# Side-chain swaps in a nanobody against a Comamonas DUF3168 protein

The surface covered by this nanobody was a mostly helical patch on a DUF3168 domain-containing protein from Comamonas, where alanines, a proline and a valine lay beside a few polar side chains. All structures and changes in binding described here were predicted, not measured.

Target sequence, possibly one domain of the protein: MTVPFYRVAKASPAVLAVLGDPEPRIYPWGENDDEECAYPYVTFRTDLLPSNVLAGRACADEGQLSIDIWAQSDQSAKAVRDALRNAIELHCYINTIRDMGRDPSTRSYRISLDVSWWVRRT

Starting nanobody: QVQLQESGGGLVQAGGSLRLSCAASGNISSILFIGWYRQAPGKEREFVAGIVGGGTYYADSVKGRFTISRDNAKNTVYLQMNSLKPEDTAVYYCAALLRGNIPLYWGQGTQVTVSS

Numbering runs sequentially along each chain, without an antibody scheme. Initially, the binder's CDR1 and CDR2 loops and framework F47 covered target A14, A17, V18, D21, A79, D82 and N86, while CDR3 met P13 and N86. Each variant was compared with the parent sequence, the best design up to that point. Swapped residues always belong to the binder.

## G54S+Y57L

In CDR2, G54 grazed target Q75, and Y57 lay against target A17 and V18. With G54S+Y57L, the binder was expected to bind much less tightly. No reliable placement emerged. Leucine may have covered the helix less well than a ring, or serine may have strained the loop.

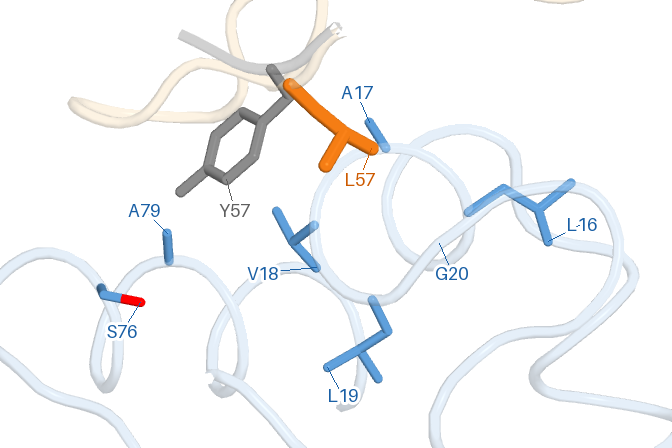
Y57L laid onto the parent's pose near target A17 and V18, with the old side chain gray, the new one orange and target residues blue. The close-ups each come from a single predicted structure, whose polar contacts are dashed; the text follows the consensus of the predictions, so the two can differ.

## I102Q

I102, in CDR3, had no lasting contact with the target. The binder with I102Q was predicted to bind about as avidly as the parent sequence. Glutamine found no steady partner either, which probably explains why added polarity mattered so little. The swap was not kept.

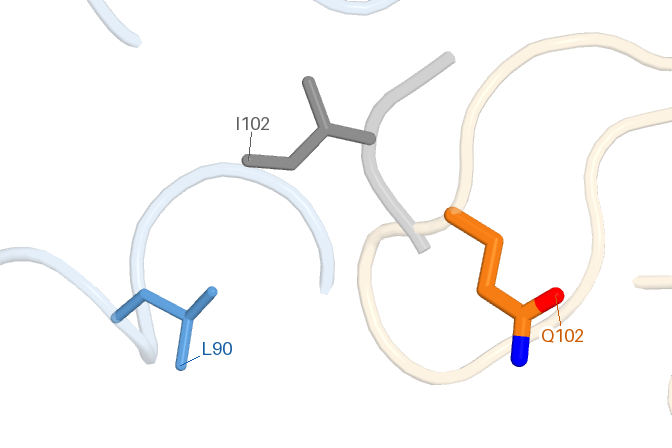
I102Q beside target L90.

## L32G+I102R

L32, in CDR1, rested against target A14, D82 and N86, while I102 remained free. Grafting L32G+I102R onto the parent sequence greatly loosened its predicted grip. The complex could not be modelled with confidence. Removing a side chain that bridged two helices seems the likelier cause, although arginine was not tested alone.

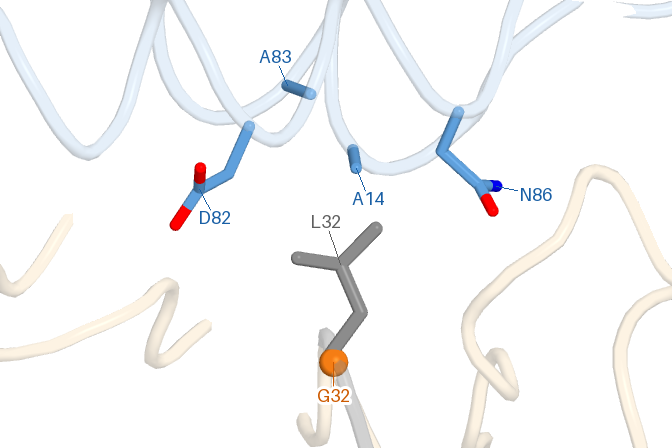
L32G laid onto the parent's pose near target A14, D82 and N86.

## F33K+L97R

F33, in CDR1, covered target A14 and A17, and L97, in CDR3, brushed target S12, P13, A14 and N86. Once F33K+L97R was made, the modelled grip was far looser than that of the parent sequence. No dependable pose remained. Both swaps brought positive charge to a largely nonpolar patch, where shedding water would probably be costly.

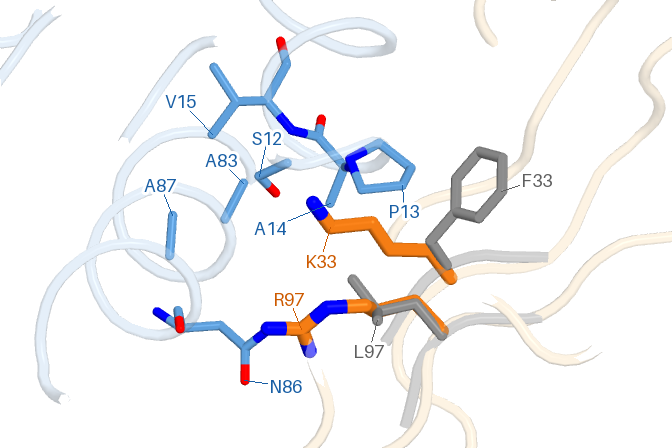
F33K+L97R laid onto the parent's pose near target P13, A14 and N86.

## F33L

Here only F33, the ring over target A14 and A17, changed. Bearing F33L, the binder was predicted to bind more strongly. Leucine contacted target P13 and A14, suggesting that a smaller, still hydrophobic side chain fitted this end of the helix better. This variant became the parent sequence.

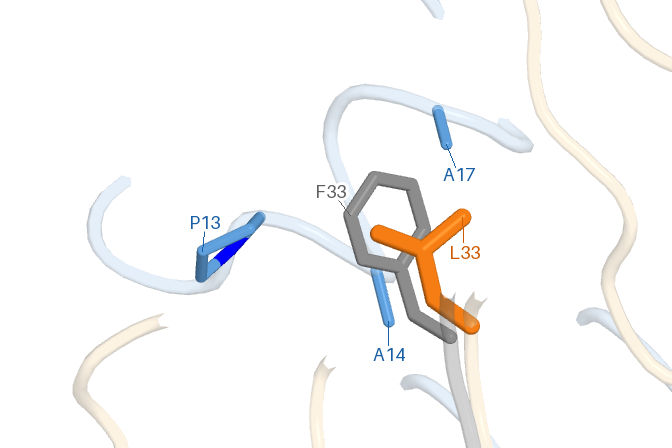
F33L with target P13, A14 and A17.

## L33F+L97F

L33 sat against target P13 and A14, and L97 lightly touched both, along with N86. For L33F+L97F, predicted affinity went sharply down. The binder had no convincing position on the target. Since F33 had been compatible with the starting pose, crowding by F97, alone or together with F33, is a plausible explanation.

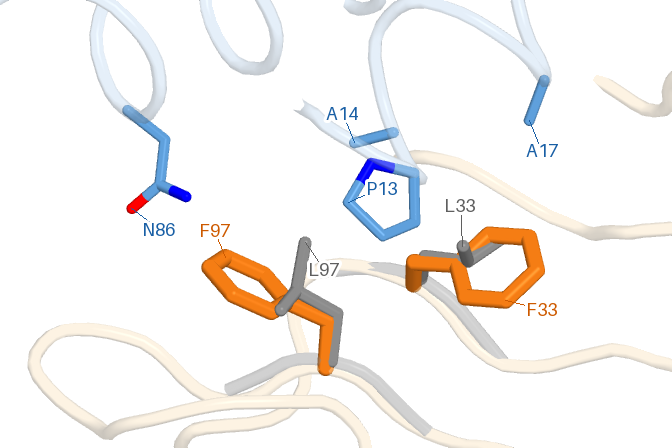
L33F+L97F laid onto the parent's pose near target P13, A14 and A17.

## Y57F+I102Q

Y57 lay over target A17 and V18, and I102 now skimmed target P13. With Y57F+I102Q, the binder was expected to bind more tightly. F57 kept both contacts and added target A79, while Q102 had no steady partner. I102Q had been neutral on an earlier parent, so the gain probably came from dropping the tyrosine hydroxyl among nonpolar neighbours. Both swaps were carried forward.

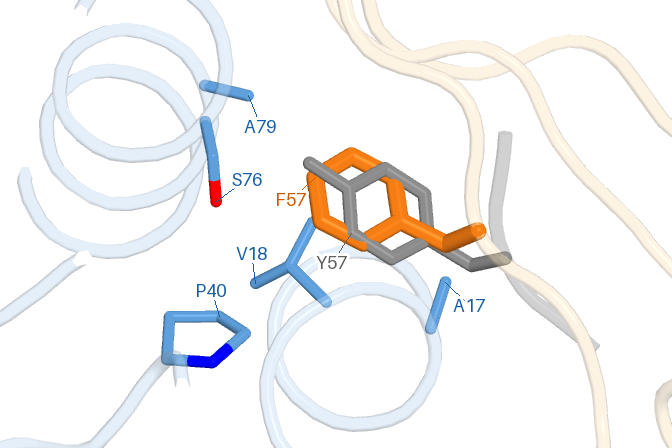
Y57F with target A17, V18 and A79.

## L33N+G55Y

L33 now contacted target P13, A14 and A17, while G55, in CDR2, only grazed target Q75. The binder with L33N+G55Y was predicted to bind far less avidly than the parent sequence. It adopted a different pose: N33 met target V53 and W118 and made a backbone hydrogen bond with Y93, while Y55 met target V119 and R120. Polar asparagine may have been a poor substitute at the original nonpolar site.

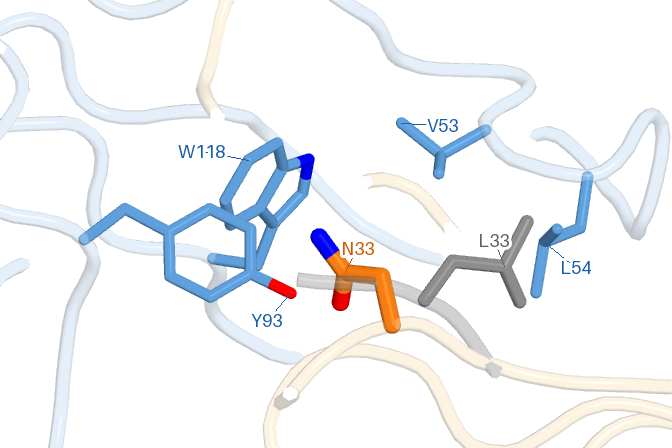
L33N near target V53, Y93 and W118, with the earlier binder laid onto the variant's pose.

## G100S+L104I

In CDR3, the backbone of G100 hydrogen-bonded to target N86, and L104 leaned on target P13. Grafting G100S+L104I onto the parent sequence markedly weakened its modelled grip. The pose shifted. I104 still met P13, but S100 merely brushed N86, and binder L33 lost target A14 and A17. Either swap could have displaced the loop and broken the hydrogen bond.

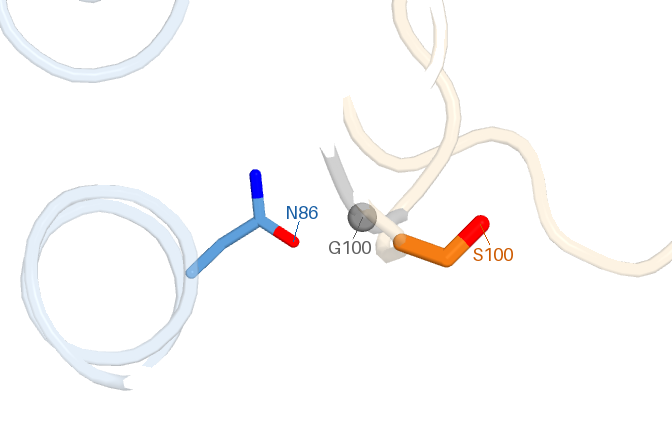
G100S beside target N86.

## F57M+L97F

F57 spanned target A17, V18 and A79, and L97 now sat against target P13 and A14. Once F57M+L97F was made, the binder was expected to grip far more loosely. No trustworthy pose was found. L97F again came under suspicion for its bulk, but flexible methionine may also have been a poor replacement for a flat ring.

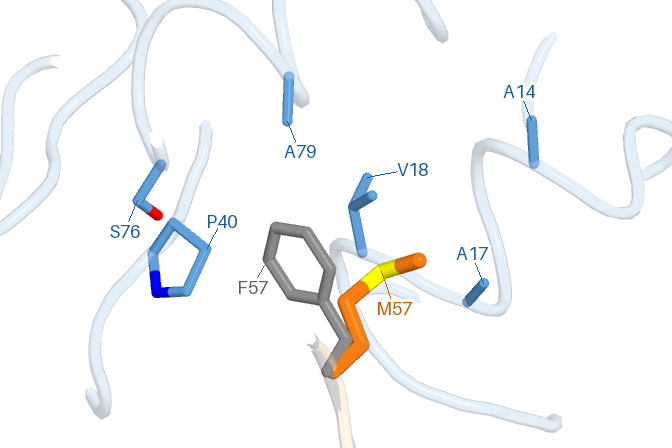
F57M laid onto the parent's pose near target A17, V18 and A79.

## G53S

G53, in CDR2, made no persistent target contact. Bearing G53S alone, the binder was predicted to bind much less strongly. Its placement became uncertain, which the contacts do not explain. Glycine can take backbone angles that other residues resist, and this loop may have needed that freedom.

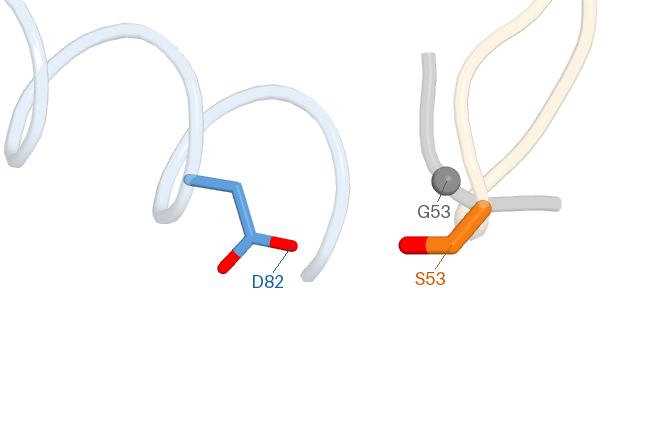
G53S laid onto the parent's pose near target D82.

## L32I+R99H

L32 bridged target A14, D82 and N86, while R99, in CDR3, just reached N86. For L32I+R99H, computed affinity went down. H99 hydrogen-bonded to target E89, but I32 retained only N86, and binder L97 lost target A14. Isoleucine branches closer to the backbone than leucine, and the lost packing may have outweighed the new bond.

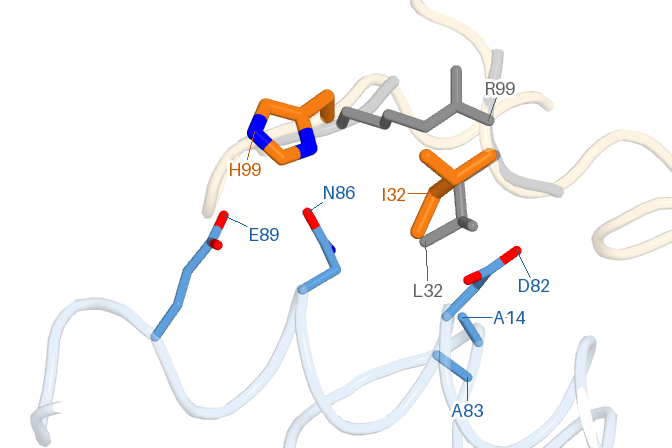
L32I+R99H with target A14, D82, N86 and E89.

## F57Q+R99N

F57 covered target A17, V18 and A79, whereas R99 had only a glancing contact with target N86. With F57Q+R99N, the binder was expected to bind far less tightly. Modelling gave no credible arrangement. Polar glutamine probably suited the nonpolar patch badly, though R99N may have contributed.

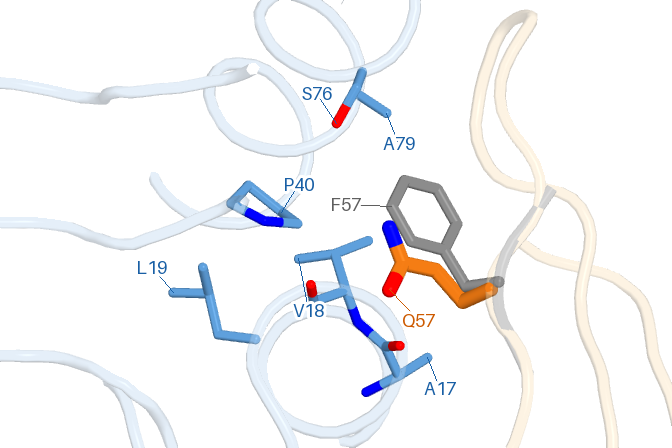
F57Q laid onto the parent's pose near target A17, V18 and A79.

## G55Y+G100H

G55 skimmed target Q75, and G100 held its backbone hydrogen bond to target N86. The binder with G55Y+G100H was predicted to bind less avidly than the parent sequence. Y55 lay against target Q75 and S76, while H100 kept the N86 bond and added one to target E89, so the contacts do not explain the decline. Because Y55 fitted the original site here, L33N looks the likelier cause of the earlier relocation.

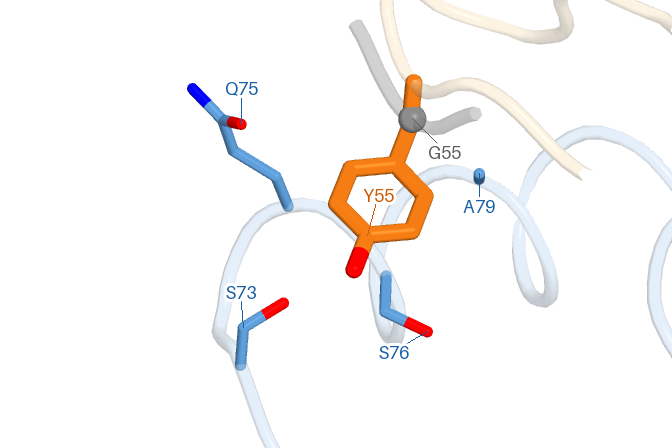
G55Y with target Q75, S76 and A79.

## V52P+G54A

In CDR2, V52 nestled against target V18 and A79, and G54 lay at the edge of target Q75. Grafting V52P+G54A onto the parent sequence severely loosened its predicted grip. No well-defined complex resulted. Adding proline and removing glycine both restrict a backbone, so either might have distorted the loop.

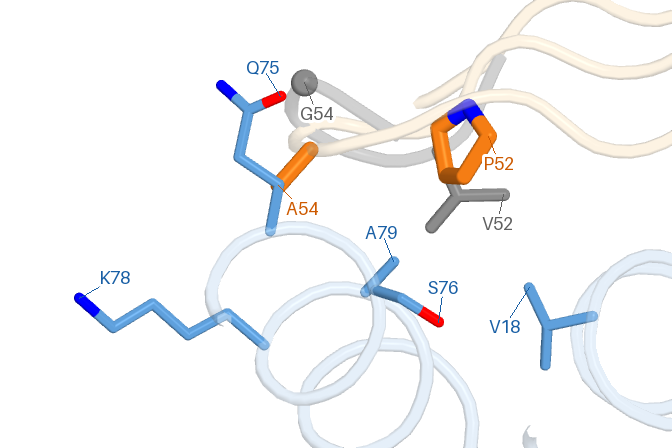
V52P+G54A laid onto the parent's pose near target V18, Q75 and A79.

## G55V+P103E

G55 made only slight contact with target Q75, and P103, in CDR3, had no regular partner. Once G55V+P103E was made, the binder was expected to grip more tightly than the parent sequence. V55 settled against target Q75, S76 and A79, while E103 stayed free. Binder N101 gained a backbone hydrogen bond to target N86, and Q102 bonded to that residue's backbone, although L33 lost target A14. Compact valine may have filled a gap, and removing proline may have let CDR3 adjust, but neither was tested alone. Both were kept.

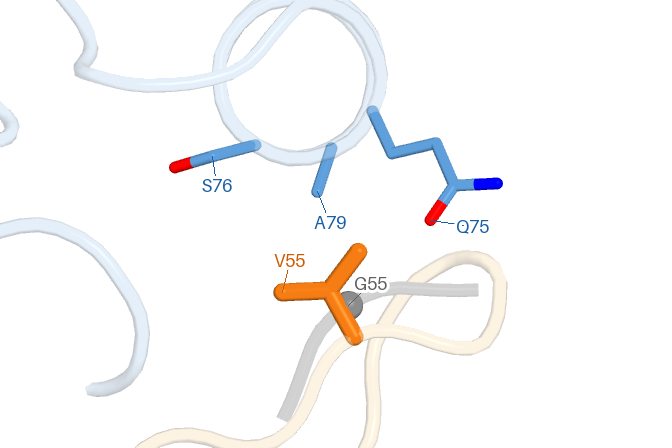
G55V with target Q75, S76 and A79.

## R99L+L104Y

R99 brushed target N86, and L104 rested on target P13. Bearing R99L+L104Y, the binder was predicted to bind with about the same strength. L99 had no steady contact. Y104 kept P13 and hydrogen-bonded to target S12 and the A14 backbone, while binder Y37 gained packing and a hydrogen bond at P13. However, binder L32 lost A14, and L33 traded P13 and A17 for A14. Gains and losses apparently cancelled, and the parent sequence stayed.

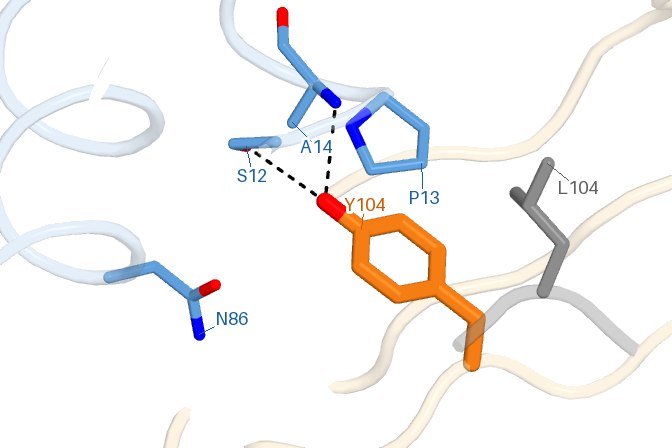
L104Y with target S12, P13 and A14.

## What this target asks of a binder

The best design carried F33L+G55V+Y57F+I102Q+P103E. It had a confidently modelled interface and was predicted to bind far better than the starting nanobody.

Final sequence: QVQLQESGGGLVQAGGSLRLSCAASGNISSILLIGWYRQAPGKEREFVAGIVGGVTFYADSVKGRFTISRDNAKNTVYLQMNSLKPEDTAVYYCAALLRGNQELYWGQGTQVTVSS

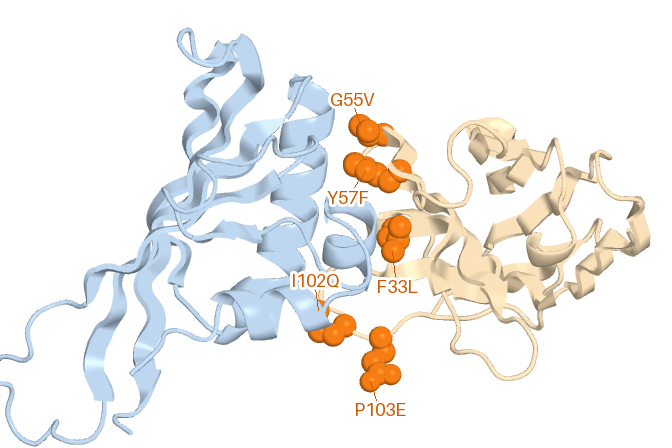
The whole final complex, with the target pale blue, the binder pale orange and side chains that differ from the start as orange spheres.

The predictions favored well-fitted hydrophobic side chains over the target's helices. Binder L32 bridged target A14, D82 and N86, while L33, L97 and L104 covered the stretch around target P13, A14 and A17, helped by F47 at A17. Leucine was preferred to phenylalanine at binder position 33, whereas phenylalanine suited position 57, over target A17, V18 and A79. Small valines at binder positions 52 and 55 extended that cover from target V18 to Q75, S76 and A79.

The polar anchor was target N86, hydrogen-bonded by the backbones of binder G100 and N101 and by the Q102 side chain. Extra hydrogen bonds to target E89 or S12 came with no net predicted gain.

The predictions argued against polar or charged residues at binder positions 33 and 97, a bulky ring at 97, losing the ring at 57, replacing L32, and disturbing V52, G54 or G100. Those warnings rest on paired swaps and remain tentative. The clearest was to keep G53, where serine alone caused a large predicted loss even though the glycine had no steady target contact.